Interviewer: What surface does the binder cover on the bacterial hydrogenase maturation factor HypA?

Designer: An exposed strand near the C-terminus, where acidic and hydrophobic side chains mingle, and part of a neighboring helix. All structures and binding effects here are computed, not observed.

Interviewer: The target sequence is MNYTKRKVETMHEMGLAANIIDMVAGELDRRGIARGKLRVVKITVGKLTQIVPESLRFGLGIKAETAGFGSVDFVINEAPLKLKCGACGFESLLSRSPACEGFTMACPSCGANEPKIIGGREFSIDSIEFDD

The starting 91-residue minibinder is MSEALREAVKESFEKIKSRIKSHKLKKGRRVIFFLEEEVEVENEDGEIEEYEINIIVEVSLREIDNELEVYGVRVTEMFKPLFEGYKKELQ

The two are predicted to dock like this:
């Protein structure tokens, strides 16, 4: 049963959604662009942020309506866990959960066990797109 | 700005060029790209410094001869140290 976990994640994403909407609104206002002209916001969230994309998208929809945006397409890209070998620099993507217990991520190129996380922590607005 | 940081900014900017080239934009629209990266730069003393690089690229596209062309580009570059200041503020 995940009631408590689900509730916490929903409240977390709602707060993040509000922050994103505030940032986008401020960017439009600063440039003198009417909020109704906004059409697409592209966002990247990394696997390590533990952000649930569907929960974030739901919160964005609610907050965008309150902020006076029109119909906006929120495109959320989920960035994978990315490792760089500290010994040889080989970069790899981990599409599978590291919850495989007891395992160390030995470098597939050189065999060293010196992983450095270089991707998976992203939480950023990539672009905004609006009508002229 | 150190030479190493300048090179990191150049590499980050090349990523934006690739995104602009691959971006599919509807006629009559404009796009603003944001690039936020965290980079490690070795200073003259051999110490590793971490920076957040923010590159804002405003791109206007228009359709000419059934192809999209870049009409205007404006770039704003911002840099700030990361993690040590951020961690101190959180603690």
């Amino acid at each position: 049963m995940n009631y408590t976990k689900r509730k916490v994640e929903t409240m977390h994403e709602m707060g993040l959604a509000a922050n994103i909407i505030d940032m986008v609104a401020g960017e439009l206002d600063r440039r003198g662009i009417a909020r109704g002209k906004l059409r697409v916001v592209k966002i990247t969230v990394g696997k390590l942020t533990q952000i649930v994309p569907e929960s974030l998208r739901f919160g964005l929809g609610i907050k965008a309506e309150t902020a006076g945006f029109g119909s906006v397409d929120f495109v959320i890209n989920e960035a994978p866990l990315k490792l760089k070998c500290g010994a040889c620099g080989f970069e790899s993507l981990l599409s599978r959960s590291p919850a495989c217990e007891g395992f160390t991520m030995a470098c597939p190129s050189c065999g060293a066990n010196e992983p450095k996380i270089i991707g998976g922590r992203e939480f950023s607005i990539d672009s905004i797109e609006f009508d002229d | 700005m150190s030479e190493a940081l300048r090179e990191a900014v150049k590499e980050s900017f090349e990523k934006i060029k690739s995104r602009i080239k691959s971006h599919k934009l509807k006629k009559g629209r404009r796009v603003i790209f944001f690039l936020e990266e965290e980079v490690e730069v070795e200073n003259e003393d051999g110490e590793i410094e971490e920076y957040e690089i923010n590159i804002i690229v405003e791109v206007s596209l228009r359709e000419i001869d059934n192809e999209l062309e870049v009409y205007g580009v404006r770039v704003t570059e911002m840099f700030k140290p990361l993690f040590e200041g951020y961690k101190k503020e959180l603690q």

How do they meet?

Designer: The binder's first strand pairs with the target's, making backbone hydrogen bonds to target D126, I128 and F130. Its side chains also reach target E27 and R31 on the helix.

Interviewer: Is R29K with F34V and E58K an upgrade?

Designer: No, a predicted downgrade. Binder K29 keeps the salt bridge to target D131 but loses the one to E129. V34 retains its backbone bond while giving up phenylalanine's packing on target E27, I125, S127 and I128. K58 turns a salt bridge with target R31 into a pairing of like charges. Any of these could hurt. The starting design remains our template, the best so far.

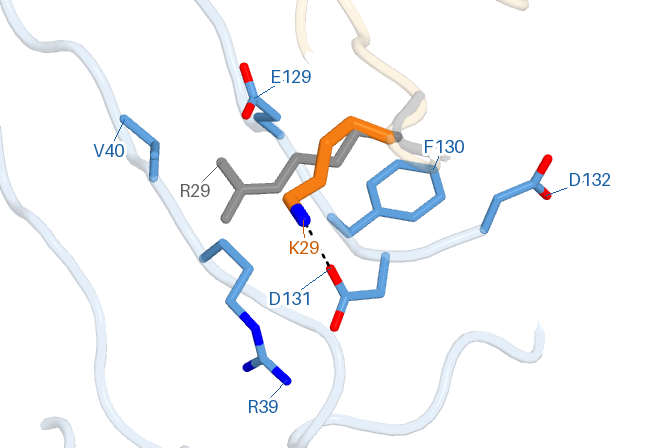
Binder R29K near target R39, E129 and D131, with the old side chain gray, the new one orange and target residues blue. In every panel, a dashed line is a polar contact in that particular model; the text counts only contacts that most of the models share.

Interviewer: Does I32F disrupt association with the target?

Designer: No, predicted association is essentially unaffected. Binder I32, on the pairing strand, lies against target R31, I128 and F130. The ring keeps those contacts and reaches target I33, but binder E58 loses its salt bridge. Gain and loss may cancel, and I32 stays.

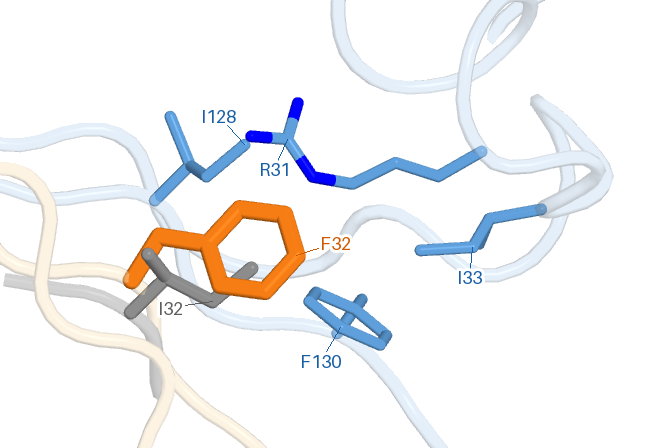
Binder I32F with target R31, I33, I128 and F130.

Interviewer: Would the R29W variant bind less well than the template?

Designer: Yes, far less well in the prediction, with no reliable placement on the target. Binder R29 forms salt bridges with target E129 and D131. A bulky, neutral indole cannot replace them, which probably matters on this acidic stretch. We keep arginine.

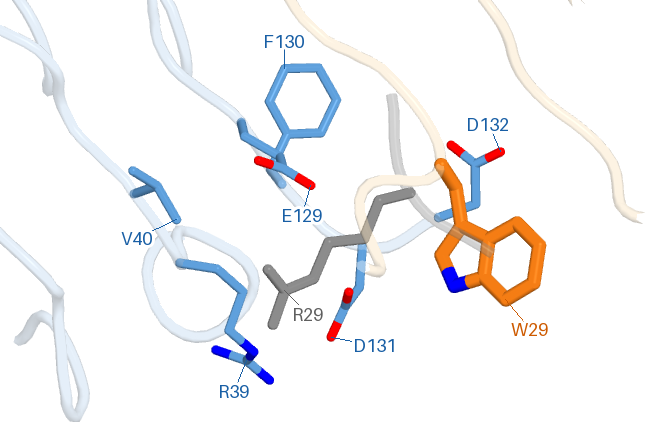
Binder R29W with target R39, E129, F130 and D131.

Interviewer: Do L25V, V31Q and F34L together impair binding?

Designer: Yes, predicted binding is severely impaired, and they are dropped. In the template, loop residue L25 rests on target E129, binder V31 grazes the target strand, and F34 spans strand and helix. Shrinking L25 and F34 may remove support, but the variant has no dependable binding mode to inspect.

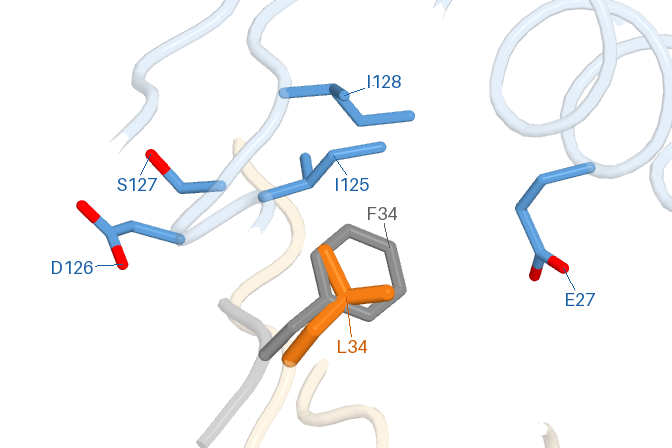
Binder F34L with target E27, I125, S127 and I128.

Interviewer: Explain what G28S, F33L and E36D do to binding.

Designer: They greatly weaken predicted binding, leaving the complex uncertain, so none is kept. Binder G28, just before the pairing strand, makes a backbone bond to target D132. F33 leans on target S127, while E36 has no lasting contact. Glycine may allow a turn that serine resists, though this variant cannot isolate that.

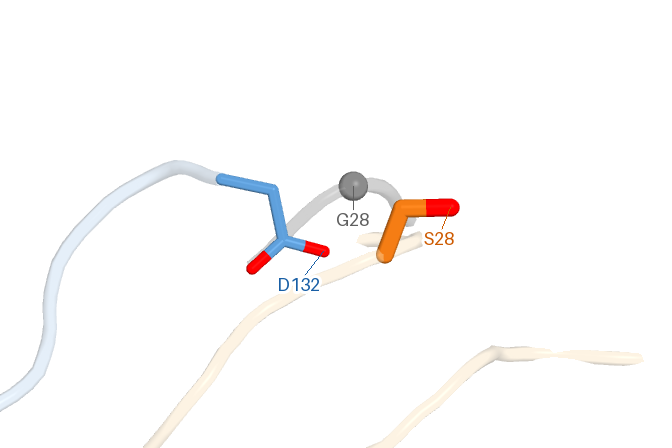
Binder G28S beside target D132.

Interviewer: Is binding enhanced by R29L?

Designer: No, it is predicted to be sharply diminished, again without a trustworthy arrangement. Leucine is much smaller than tryptophan, so excess bulk cannot be the whole story. Both lack the positive charge that pairs with target E129 and D131, the likelier common cause. R29 stays.

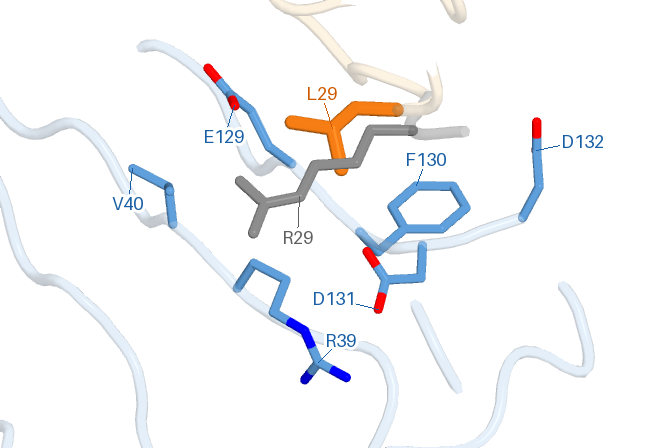
Binder R29L with target R39, E129, F130 and D131.

Interviewer: Is M78K an upgrade?

Designer: Yes, a predicted upgrade, and it enters the template. This position in the binder's second helix makes no steady target contact as methionine or lysine, so contacts don't explain the gain.

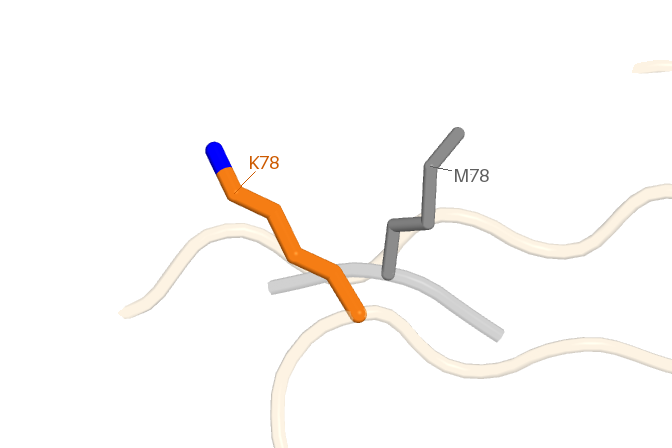
Binder M78K, with no target residue close enough to draw.

Interviewer: Do H23Q, V31T and V73E disrupt association?

Designer: No, the prediction is that they promote it, and all are carried forward. Binder H23, in a loop, hydrogen-bonds to target E129, whereas Q23 only brushes K42, S127 and E129. Binder T31 sits more loosely against E129 than valine did, and loop position 73 has no stable contact either way. With direct contacts thinning, the benefit has no clear source.

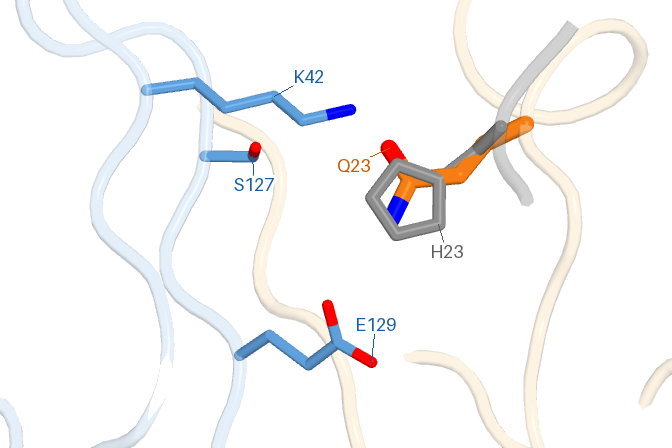
Binder H23Q with target K42, S127 and E129.

Interviewer: Would a variant with R29K, R30M, F33L and F34L bind less well?

Designer: Yes, it is expected to bind far less well, and no convincing complex emerges. These all lie on the pairing strand. Binder R30 loses the charge that pairs with target D132, position 29 gets a shorter cation, and the rings against target S127 and I128 disappear. The damage may be cumulative. The template stands.

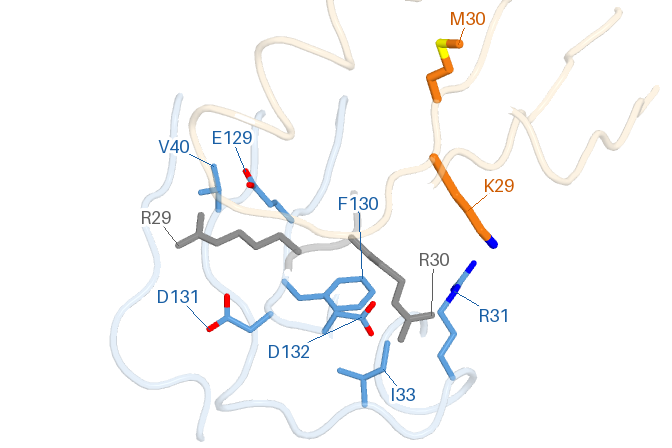
Binder R29K and R30M, laid onto the earlier design's pose, with target E129, F130, D131 and D132.

Interviewer: Do I16L, S60G, E63P and Y71E impair binding?

Designer: No, they improve predicted binding and become part of the template. L16 in the first helix, G60 in the second strand and P63 in a loop make no steady target contact, like their predecessors. E71, on the third strand, now just skims target R31. Elsewhere, binder Q23 hydrogen-bonds to target E129, T31 settles against it, and F34 reaches target D126, although binder R30 loses its salt bridge to D132. The mutations may adjust how the fold presents its strand, but none can be credited alone.

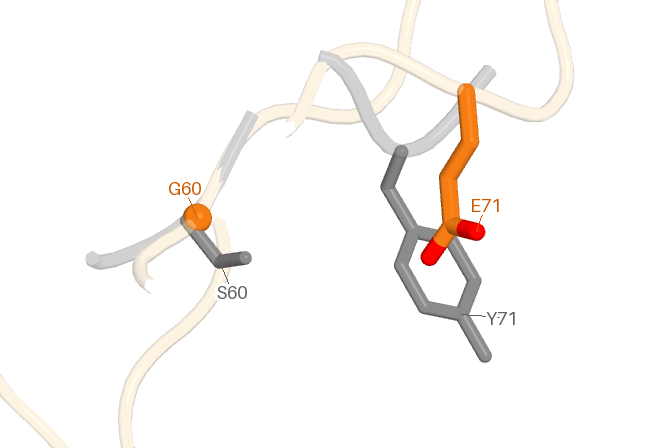
Binder Y71E and S60G, with no target residue close enough to draw.

Interviewer: What does R74K do to binding?

Designer: It leaves predicted binding about unchanged. Binder R74, in a loop, forms a salt bridge with target E27 but sits near the positive target R30 and R31. Lysine loses the bridge and remains near R30, while binder I56 gains packing on E27. Attraction and repulsion may roughly balance here. R74 is retained.

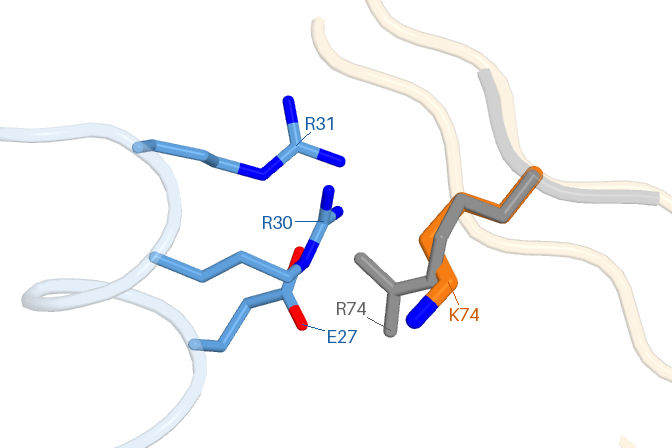
Binder R74K with target E27, R30 and R31.

Interviewer: Is binding enhanced by R19M?

Designer: No, it is essentially unaltered in the model. From the first helix, binder R19 lies against target D126 and hydrogen-bonds to its backbone. Methionine keeps only the packing, suggesting that the bond is dispensable. The template keeps R19.

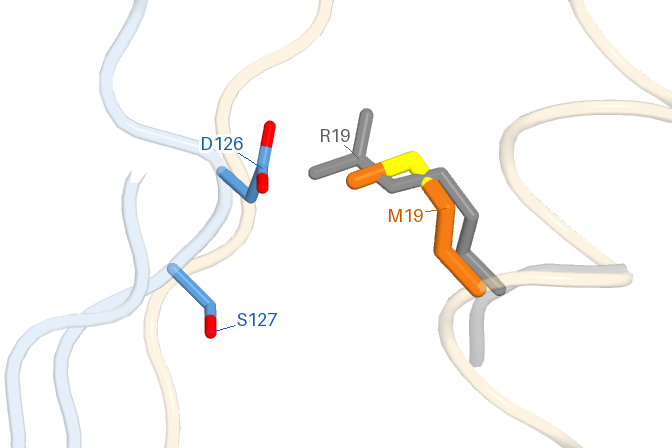
Binder R19M with target D126 and S127.

Interviewer: Is E42K with Y51H and N54D an upgrade?

Designer: No, more of a predicted sidegrade, and it isn't adopted. These positions on the binder's first two strands have no persistent target contact before or after, which may be why even a charge reversal passes unnoticed.

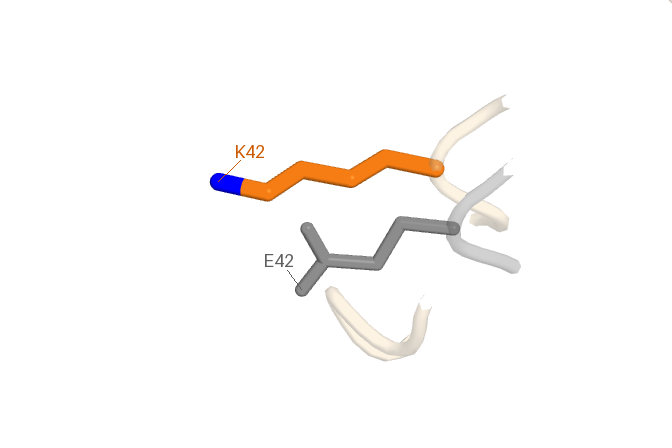
Binder E42K, with no target residue close enough to draw.

Interviewer: Do R19W, F34E and R74K disrupt association?

Designer: Yes, modelled association is badly disrupted, and the binder shifts. W19 and K74 lose hold of the target, and E34 keeps only its backbone bond to target D126. Binder Q23, E58 and G72 lose contacts too. R74K was tolerated alone, so suspicion falls on the others. F34E puts a carboxylate among target I125, I128 and the acidic E27, a plausibly poor match, though tryptophan could contribute. None is kept.

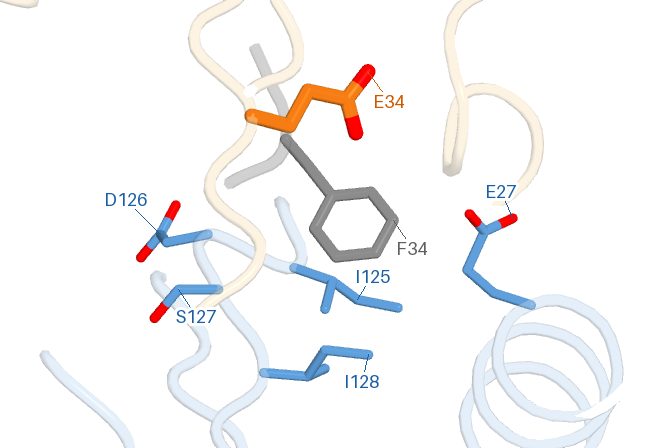
Binder F34E with target E27, I125, D126 and I128.

Interviewer: Would R19M with T31V and E84N bind less well?

Designer: Yes, less well by prediction, so the template holds. Binder M19 now hardly reaches target D126, the restored V31 still rests on target E129, and position 84 in the second helix has no steady contact either way. Binder R29 and E58 stop packing on target F130. Since R19M alone was neutral, the other mutations or the combination seem responsible.

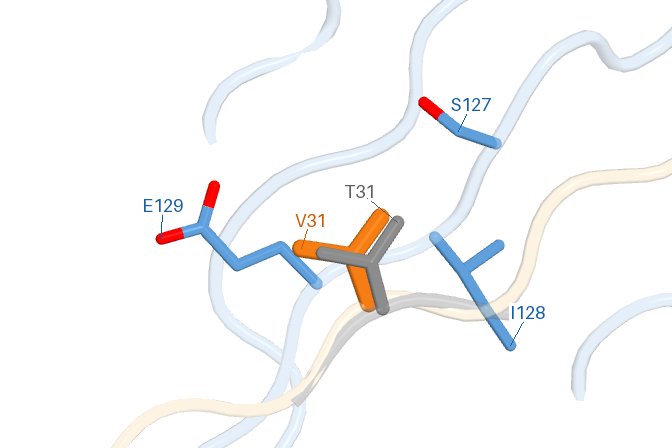
Binder T31V with target S127, I128 and E129.

Interviewer: Does I56Y impair binding?

Designer: No, predicted binding is left intact. Binder I56, on the second strand, only grazes target E27 and R31. Tyrosine packs against E27, with a backbone hydrogen bond between it and R31, but binder F34 loses packing on target D126 and S127. It looks like an even trade, and I56 stays.

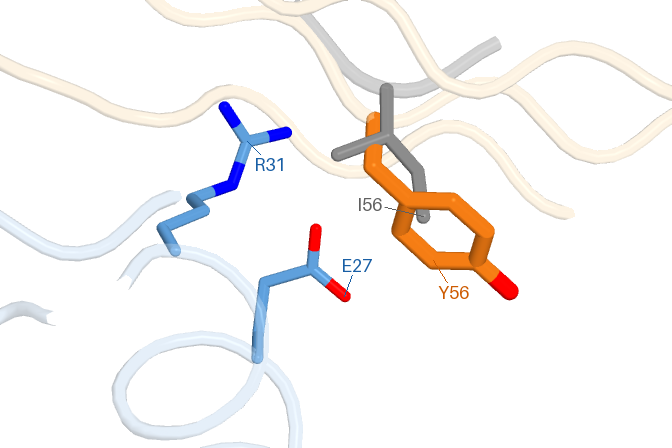
Binder I56Y with target E27 and R31.

Interviewer: Which design comes out best?

Designer: The one carrying I16L, H23Q, V31T, S60G, E63P, Y71E, V73E and M78K. It is predicted to bind far better than the start, with a confidently modelled interface.

Its sequence is MSEALREAVKESFEKLKSRIKSQKLKKGRRTIFFLEEEVEVENEDGEIEEYEINIIVEVGLRPIDNELEVEGERVTEKFKPLFEGYKKELQ

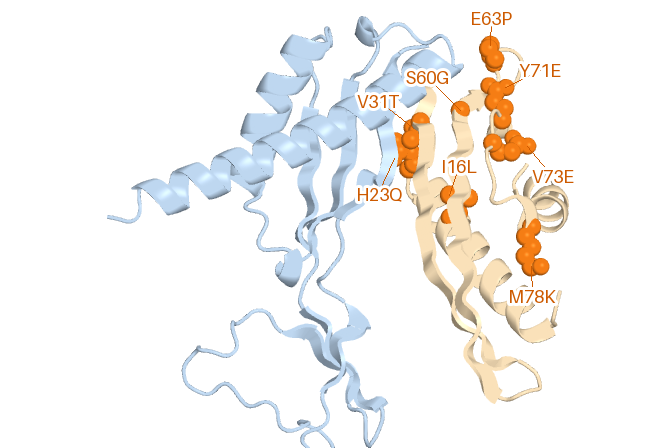
The final complex, with the target pale blue, the binder pale orange and side chains that differ from the start as orange spheres.

Interviewer: What does this target want from a binder?

Designer: The predictions favor backbone pairing along target D126 to D132, through binder G28, R30, I32 and F34. Position 29 wants arginine facing target E129 and D131, and position 32 a hydrophobic side chain, isoleucine or phenylalanine, against I128 and F130. They also favor keeping G28, both phenylalanines at 33 and 34, and an acid at 58 opposite target R31, although those were only changed alongside other mutations. Positions 19, 56 and 74 allow some latitude.

Avoid neutral hydrophobic replacements at 29, and be wary of smaller or acidic residues at 34. The predicted gains come from mutations around or away from these anchors, with the anchors themselves preserved.